# Designing a nanobody against the plant acetyltransferase At1g77540

The target is At1g77540, a small acetyltransferase from a flowering plant. The site combines a helical face, a nearby turn and part of the N-terminal region.

Target sequence: MTNTAATTEAKMATEPPKIVWNEGKRRFETEDHEAFIEYKMRNNGKVMDLVHTYVPSFKRGLGLASHLCVAAFEHASSHSISIIPSCSYVSDTFLPRNPSWKPLIHSEVFKSSI

Starting nanobody: QVQLVESGGGLVQAGGSLRLSCAASGFLLKFYYKGWYRQAPGKEREFVAAIDPADGSTYYADSVKGRFTISRDNAKNTVYLQMNSLKPEDTAVYYCAVGLADEPGRRFFYYYWGQGTQVTVSS

Here is the predicted structure of the unmutated complex.
């Protein structure tokens, strides 16, 4: 492995993009508010439905969509919340590439997997 | 606060052994790819070992195969590097890192890094 991705992160000597929780807008977002993952709470707050992921074109290629997903999944894990992956990025890109996160998916969400 | 803290480094004679630990706080290691990297003075940071969170598959740089073993303990939120048969060439600062598979065409993307622990192997 050439470690190109790891070298890129190490060479910048920078922390990953900071993602903040904006509870009022039901989003996890970058500090400048320009990229986000939006959710709806369901089942009395026990289920987080990830409905929309947005990264503007000039911010793409930086791993932001995956960082936004991680912020949402980490929040869900720490609060015993399960995830509905309604957003196609989450269901079609993030979860297939990072299957270790699948156990957080709400158990009744198999009809939409394709 | 996300934090990775390495420990277990030190001075050791050639042929000796050390066990490095990397404890995570603020997140659960079980979800992430985790790896060890090292940087000798004046050199670029280089890959040492990694473990896939989904199936536990391990990967090693050729220079350390057979001598180093990466392992994890999800209950302790810790990843380890057992280093045996150490050589002076293994002298470096060792960093743990965690990341994800992201972007089409990219296999690993590491974005949380520890501050490093020094390993010095004397002849």
């Amino acid at each position: 492995m050439t470690n190109t991705a790891a070298t890129t992160e190490a060479k910048m000597a920078t922390e990953p993009p900071k993602i903040v929780w904006n509870e009022g807008k039901r989003r996890f977002e970058t500090e400048d508010h320009e990229a986000f993952i939006e959710y709806k709470m369901r089942n009395n707050g026990k289920v987080m439905d990830l409905v929309h992921t947005y990264v503007p074109s000039f911010k793409r290629g930086l791993g932001l969509a995956s960082h936004l997903c991680v912020a949402a999944f980490e929040h869900a894990s720490s609060h015993s919340i399960s995830i509905i992956p309604s957003c196609s990025y989450v269901s079609d890109t993030f979860l297939p590439r990072n299957p270790s996160w699948k156990p957080l998916i709400h158990s009744e969400v198999f009809k939409s997997s394709i | 606060q996300v934090q990775l803290v390495e420990s277990g480094g030190g001075l050791v004679q050639a042929g000796g052994s050390l066990r490095l630990s990397c404890a995570a706080s603020g997140f659960l290691l079980k979800f992430y790819y985790k790896g060890w990297y090292r940087q000798a003075p004046g050199k670029e940071r280089e890959f040492v070992a990694a473990i896939d969170p989904a199936d536990g598959s391990t990967y090693y740089a050729d220079s350390v195969k057979g001598r180093f073993t990466i392992s994890r303990d999800n209950a302790k939120n810790t990843v380890y590097l057992q280093m045996n048969s150490l050589k002076p060439e293994d002298t470096a600062v060792y960093y743990c890192a965690v990341g994800l598979a992201d972007e089409p065409g990219r296999r690993f993307f590491y974005y949380y890094w520890g501050q490093g622990t020094q390993v010095t192997v004397s002849s």

Numbering is sequential along each chain, with no antibody scheme. All structures and effects on binding are computational judgments, not measurements.

At the start, the binder's CDR1 lies against target Glu74, Ser100, Trp101 and Leu104, and CDR2 meets Pro99 and Ser100. CDR3 reaches Pro16, His67, Val70, Arg97 and Asn98. Each candidate is built on, and compared with, the best design so far, called the baseline. Swaps are always in the binder, and the residues they touch belong to the target.

## Contacts across the three loops

The first candidate carries Phe109→Gly/Tyr111→Arg in CDR3, where Phe109 grazes target Leu62 and Tyr111 packs on Pro16 and His67. The predicted effect is reduced engagement. No reliable pose emerges. Losing two aromatic rings may cost packing, but the swaps cannot be judged separately.

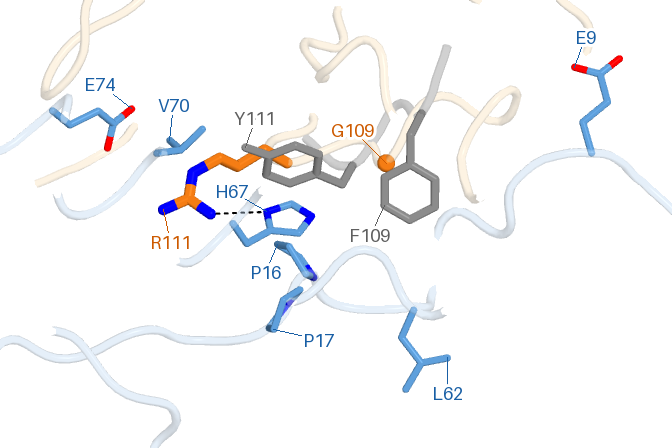
Phe109→Gly/Tyr111→Arg near target Pro16, Leu62 and His67, with old side chains gray, new ones orange and target residues blue. These views use one predicted model apiece and draw its polar contacts as dashes; the text counts only contacts that most of the models share.

Next comes Phe31→Glu/Asp102→Tyr. Phe31 packs on target Trp101 and Leu104 and makes a backbone hydrogen bond to Ser100, while Asp102 only brushes Gly63, Ser66 and Arg97. The pair renders the binder far less potent in prediction, with an uncertain pose. A carboxylate plausibly suits that hydrophobic patch poorly, though Tyr102 may contribute.

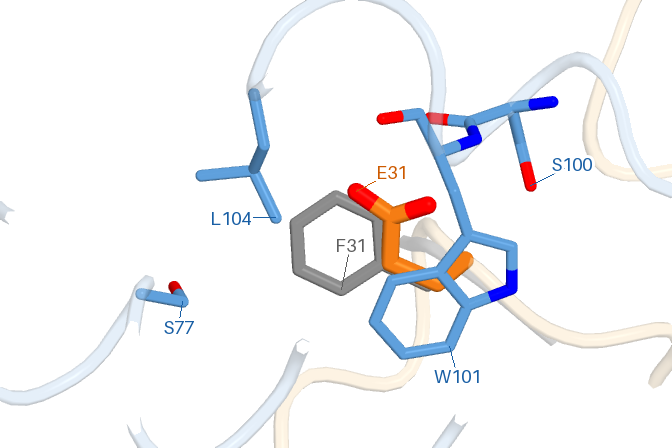
Phe31→Glu, laid onto the baseline pose, near target Ser100, Trp101 and Leu104.

Tyr111→Gln is evaluated alone, replacing the ring on target Pro16 and His67. The result is a looser predicted binder, and the model cannot place it confidently. Glutamine probably offers less nonpolar surface than this spot rewards.

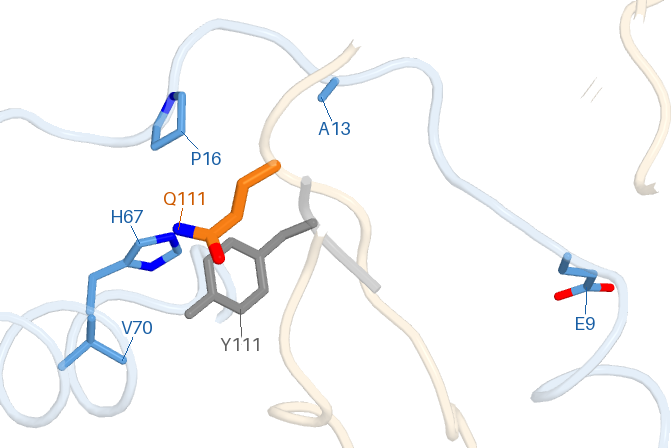
Tyr111→Gln near target Pro16, His67 and Val70.

Consider Leu28→Ala/Pro53→Gly. Leu28 in CDR1 skims target Ser77, and Pro53 in CDR2 rests on Ser100. Predicted affinity is sharply lowered, and no dependable pose remains. Both swaps remove nonpolar surface, and glycine may also loosen CDR2.

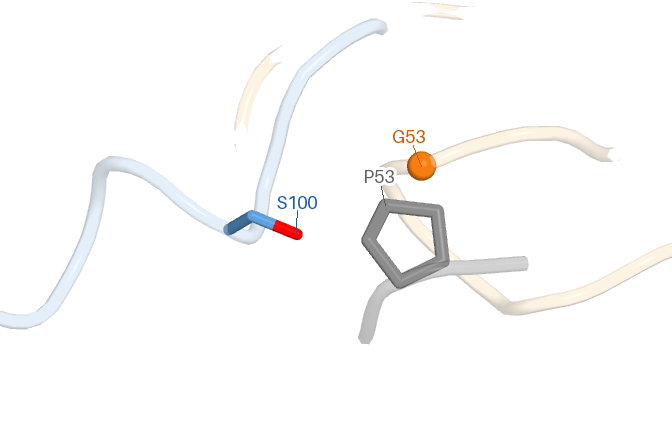
Pro53→Gly beside target Ser100.

## CDR3 along the target helix

Binder Tyr110 makes only glancing contact with target Glu9. When Tyr110→His is introduced, the predicted complex is tighter, and this candidate becomes the baseline. His110 merely brushes Ala13, but the pose shifts and binder Tyr111 gains packing on target Val70. The benefit may come from this repositioning, since histidine's own contacts do not explain it.

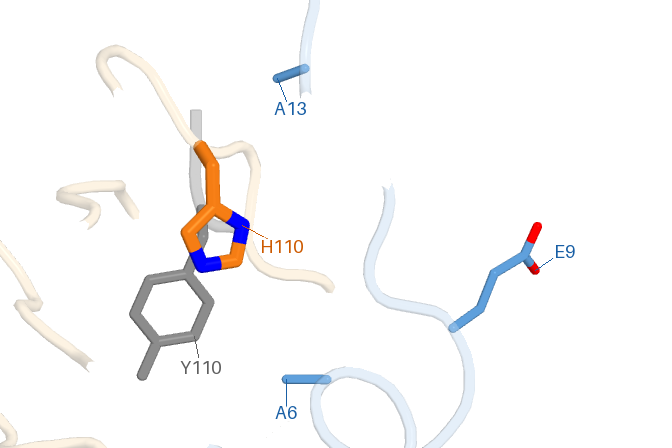
Tyr110→His near target Ala6, Glu9 and Ala13.

In Arg106→Lys/Tyr111→Leu, the old arginine scarcely meets target Asn3, and the tyrosine now packs on His67 and Val70. Computed engagement is comparable to the baseline, which stays. Lys106 finds no steady partner, and Leu111 keeps only His67. Binder Phe31 gains a backbone hydrogen bond to Trp101 and Tyr32 packs on Glu74, perhaps offsetting the loss.

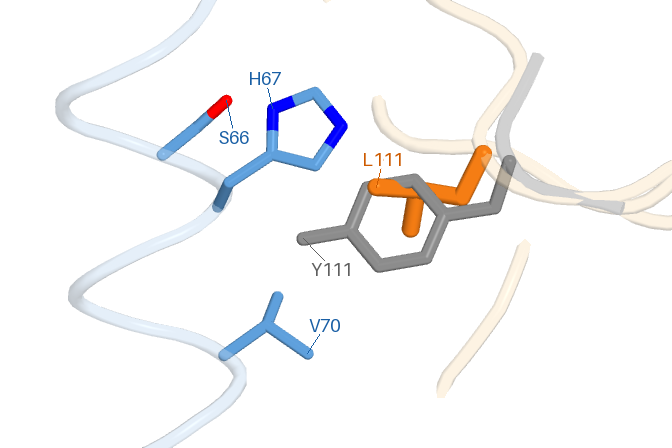
Tyr111→Leu near target Ser66, His67 and Val70.

Leu100→Phe/Tyr111→Arg changes two residues that share target Val70. Leu100 also packs on Ser66, Asn98 and Trp101, and Tyr111 on His67. The pair renders the binder far more potent in prediction and is carried forward.

In a shifted pose, Phe100 covers Ser66, His67 and Val70, while Arg111 packs on Val70 and Ala71 and forms a salt bridge with Glu74. Binder Phe27 gains Glu74 and Phe31 gains Ser77. Plausibly, the new ring takes over packing on His67 while arginine supplies a complementary charge. Arg111 also appeared in the weaker first candidate, so its value seems to depend on its surroundings.

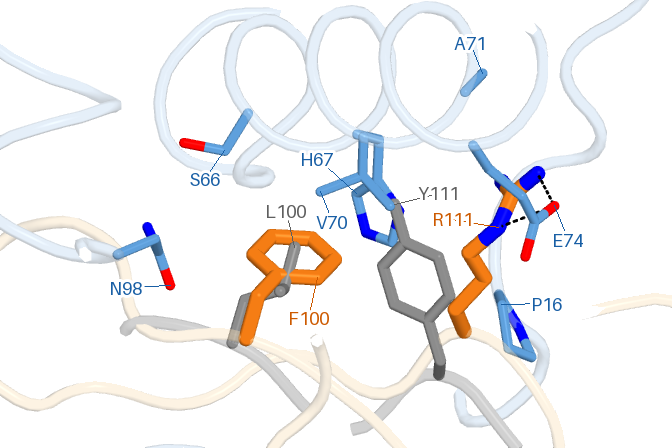
Leu100→Phe/Tyr111→Arg near target Ser66, His67, Val70, Ala71 and Glu74.

Now Phe109→Tyr/His110→Tyr is evaluated. Phe109 packs on target Leu62 and Gly63, and His110 lightly touches Pro16 and His67. The result is a much looser predicted binder. Yet Tyr109 keeps both partners and adds Lys11, while Tyr110 and framework Tyr37 pack on Met12. These added contacts do not explain the decline, though the pair does undo the earlier histidine swap.

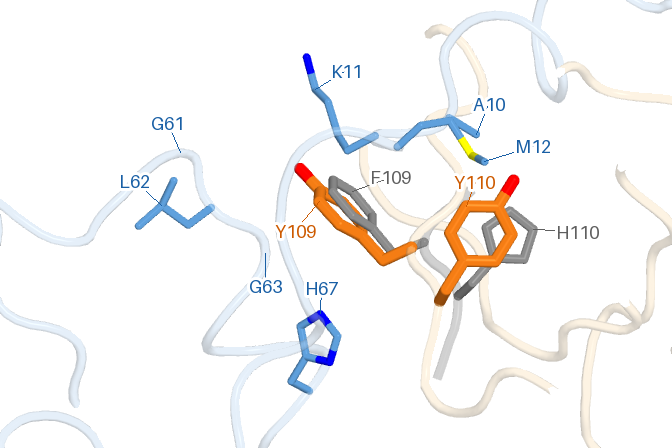
Phe109→Tyr/His110→Tyr near target Lys11, Met12, Leu62 and Gly63.

## The patch around target Trp101

Consider Tyr32→Arg/Pro53→Leu. Tyr32 packs on target Val70 and Trp101 and hydrogen-bonds to Glu74, while Pro53 sits on Ser100. Predicted affinity falls steeply, and the pose is unreliable. Arginine could in principle pair with Glu74, but it may not replace the ring's packing, and Leu53 may also disturb CDR2.

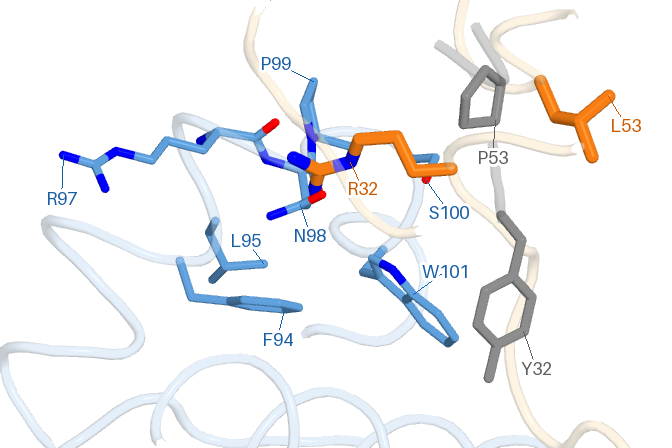
Tyr32→Arg/Pro53→Leu, laid onto the baseline pose, near target Pro99, Ser100 and Trp101.

Tyr32→Pro/Asp102→Glu alters the same tyrosine along with an aspartate that now hydrogen-bonds to target Ser66 and Tyr89. With both introduced, the predicted complex is far weaker and has no trustworthy pose. Proline removes ring and hydroxyl and constrains the backbone, while the longer glutamate may overshoot its partners. Either could be responsible.

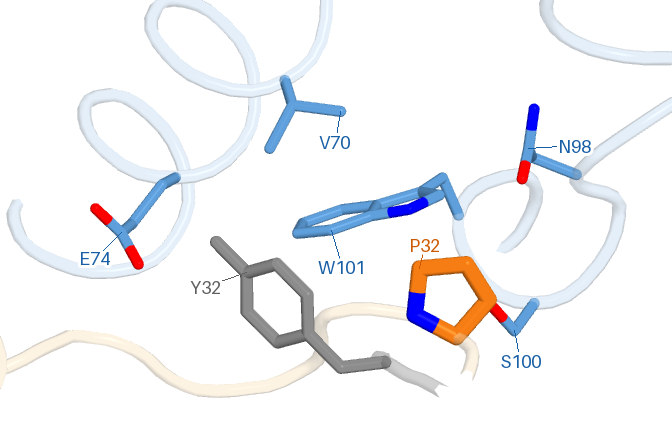
Tyr32→Pro, laid onto the baseline pose, near target Val70, Glu74 and Trp101.

## CDR3 from target Leu62 to Glu74

In Arg106→Gly/Phe109→Leu, the arginine has no steady contact, and the phenylalanine packs on target Leu62 and Gly63. Predicted engagement improves, making this the baseline. Gly106 grazes Ala5, and Leu109 packs on Gly63 and His67. Binder Asp102 gains a backbone hydrogen bond to Arg97, and Pro104 replaces Glu103 in packing on that arginine. Leucine may fit the helix better, or glycine may let the loop settle.

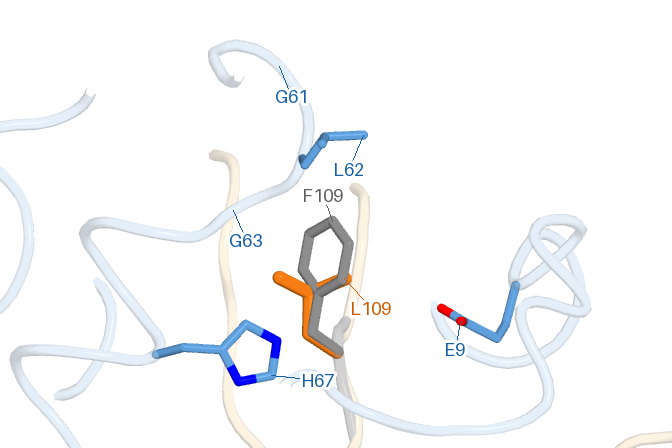
Phe109→Leu near target Leu62, Gly63 and His67.

Arg111→Tyr restores the original residue in place of one that packs on target Ala71 and pairs with Glu74. It renders the binder far less potent in prediction. The pose shifts, Tyr111 finds no stable partner, and binder Phe27 loses Glu74. This single swap shows that arginine matters in this baseline, probably through its salt bridge.

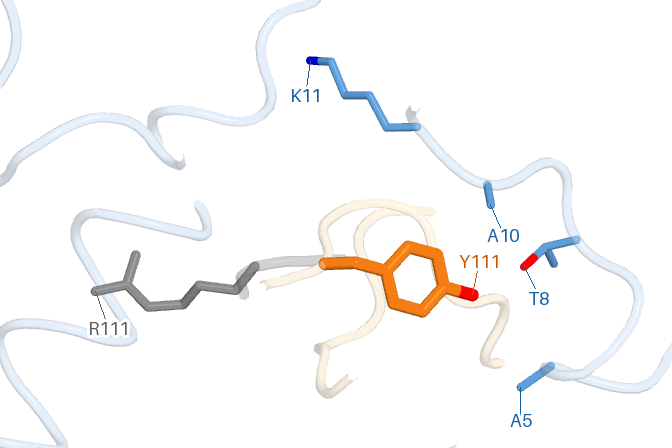
Arg111→Tyr, with the old binder laid onto the new pose, near target Ala5, Thr8, Ala10 and Lys11.

Phe100→Leu/Leu109→Gly is evaluated next. Phe100 covers target Ser66, His67 and Val70, and Leu109 meets Gly63 and His67. The result is a much looser predicted binder. In the altered pose, Leu100 trades His67 for Asn98, and Gly109 has no lasting contact. Binder Arg111 picks up His67 and Val70, but this apparently cannot replace the lost packing.

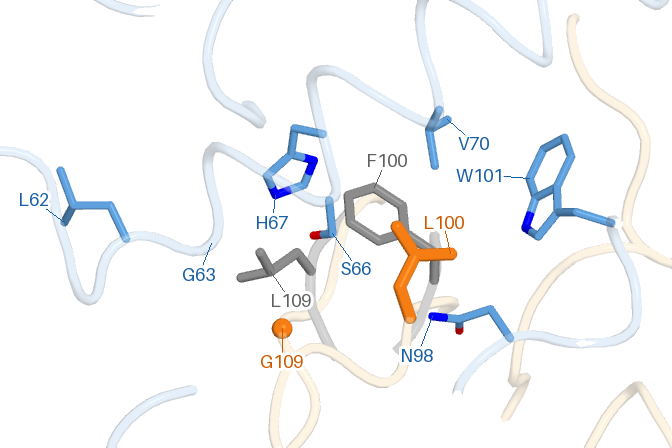
Phe100→Leu/Leu109→Gly near target Gly63, Ser66, His67 and Val70.

## CDR1 and the flanks of CDR3

Consider Phe27→Trp/Tyr33→Asn. Phe27 packs on target Glu74, while Tyr33 has no consistent partner. Predicted affinity is greatly lowered. Trp27 keeps Glu74 and adds Ser77, and Asn33 brushes Asn98. However, the pose shifts, with binder Phe31 losing Ser77 and Tyr32 losing Val70. The larger ring may displace its neighbors, or asparagine may support the loop poorly.

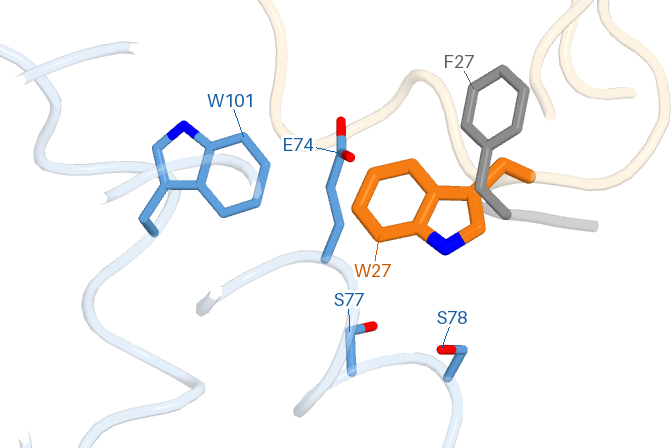
Phe27→Trp near target Glu74, Ser77 and Ser78.

Binder Arg107 hydrogen-bonds to the backbone of target Gly61, and Phe108 packs on Ala5. When Arg107→Glu/Phe108→Leu is introduced, the predicted complex is about as tight, so the baseline stays. Glu107 hydrogen-bonds to Thr8 and the Glu9 backbone, Leu108 keeps Ala5, and binder His110 loses Glu9. This edge seems able to exchange one polar partner for another.

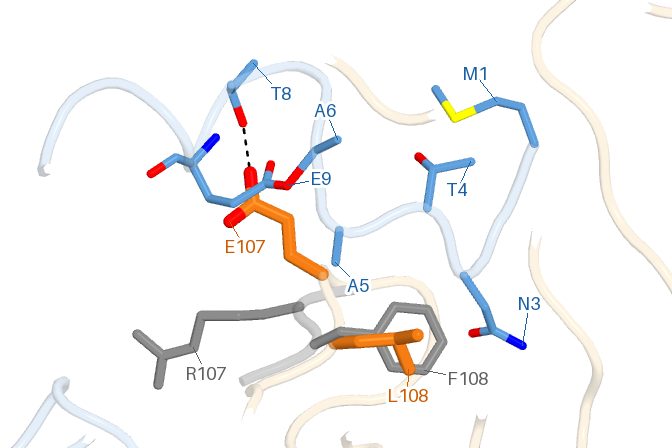
Arg107→Glu/Phe108→Leu near target Ala5, Thr8 and Glu9.

Tyr32→Leu changes only the residue spanning target Val70, Trp101 and Glu74. Predicted engagement is greatly reduced, and no convincing pose is found. Hydrophobicity alone appears insufficient. As with the arginine and proline candidates, the likely loss is a flat ring with a hydroxyl placed for Glu74.

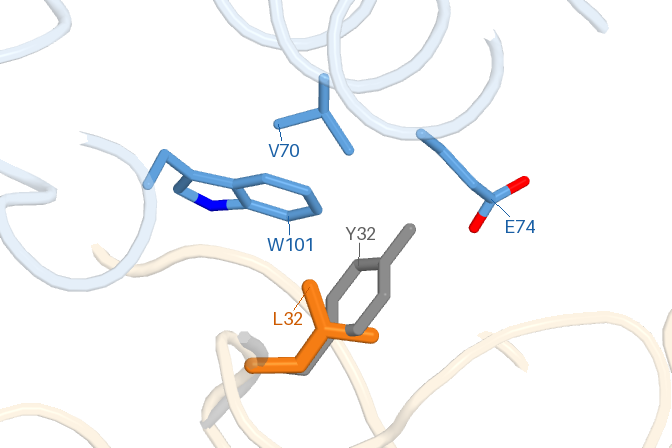
Tyr32→Leu, laid onto the baseline pose, near target Val70, Glu74 and Trp101.

In Lys30→Tyr/Asp102→His, the lysine skims target Ser100, and the aspartate hydrogen-bonds to Ser66 and, through a backbone bond, Arg97. The pair renders the binder less potent in prediction. His102 keeps both bonds and adds Gly63, while Tyr30 brushes Ser100 and Pro103. Binder Arg107, Phe108 and His110 lose their contacts, so the bulkier histidine may be nudging CDR3, though it is not tested alone.

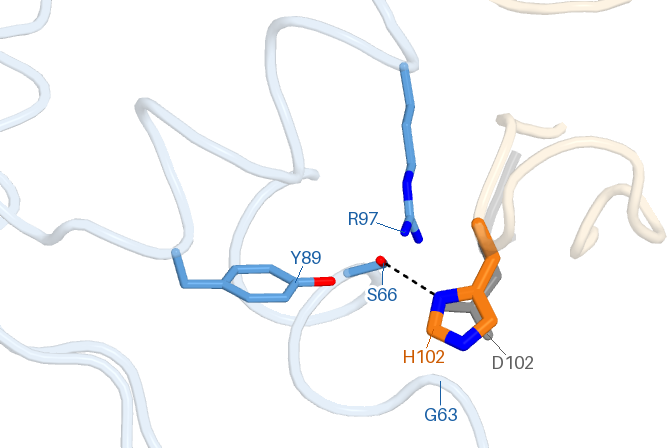
Asp102→His near target Gly63, Ser66 and Arg97.

Tyr33→Leu is evaluated at a position without steady target contact. The binder is predicted to be about as tight as the baseline, which is retained. Leu33 also finds no partner, and binder His110 loses Glu9 at little apparent cost. Position 33 probably does not need an aromatic ring.

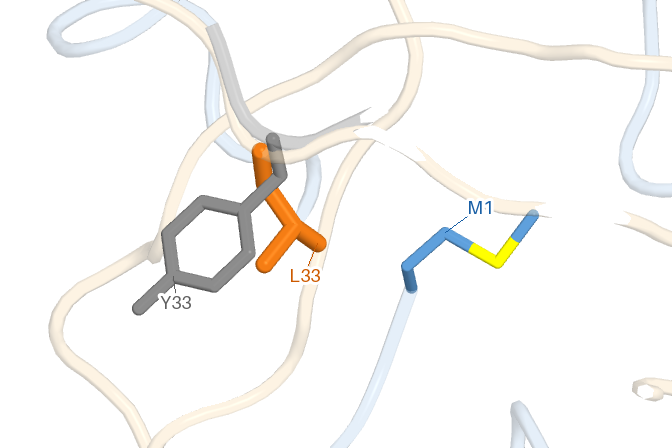
Tyr33→Leu with target Met1.

Consider Tyr112→Ser, which replaces a residue that both packs on and hydrogen-bonds to target Glu74. Predicted affinity is sharply lowered. Ser112 only grazes Pro16, binder Phe27 loses Glu74, and Arg111 loses Ala71. Serine keeps a hydroxyl but presumably lacks the reach and bulk to hold this cluster together.

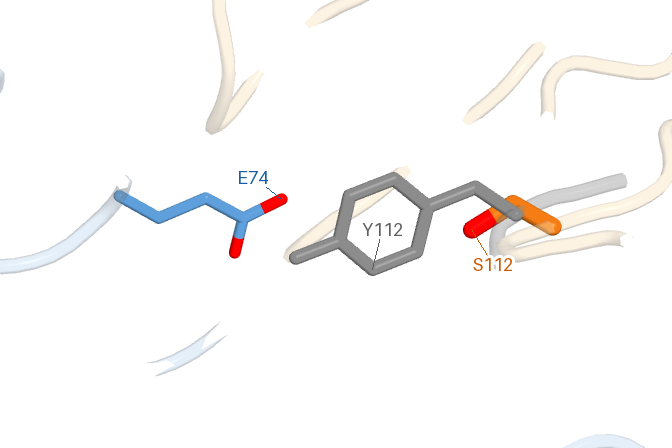
Tyr112→Ser beside target Glu74.

## What the target asks of a binder

The best design carries Leu100→Phe/Arg106→Gly/Phe109→Leu/Tyr110→His/Tyr111→Arg. Its modelled interface is confident, and it is predicted to bind far better than the start.

Final nanobody: QVQLVESGGGLVQAGGSLRLSCAASGFLLKFYYKGWYRQAPGKEREFVAAIDPADGSTYYADSVKGRFTISRDNAKNTVYLQMNSLKPEDTAVYYCAVGFADEPGGRFLHRYWGQGTQVTVSS

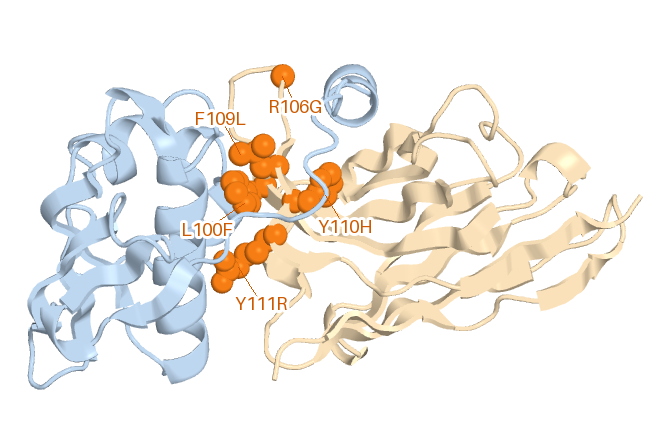
The final complex, with the target pale blue, the binder pale orange and side chains that differ from the start as orange spheres.

The predictions favor surrounding target Glu74 with a positive charge at binder position 111 and tyrosines at 32 and 112, whose rings pack while their hydroxyls can hydrogen-bond. Single swaps support all three, although Arg111 is favorable only in designs that also carry Phe100.

They also favor nonpolar cover on the helix, with Phe100 over target Ser66, His67 and Val70 and Leu109 against Gly63 and His67. Binder Phe31 on target Trp101 and Leu104, Phe27 on Glu74, Pro53 on Ser100 and Asp102 at Ser66 are worth keeping, though that evidence comes from paired swaps. Histidine is preferred to tyrosine at 110, probably for indirect reasons.

Binder positions 33 and 106 to 108 look more tolerant. The predictions argue against replacing Tyr32, shortening Tyr112, giving up the salt bridge, or reducing position 109 to glycine. Extra bulk that gains a peripheral contact is also suspect when it loosens the modelled packing on the helix.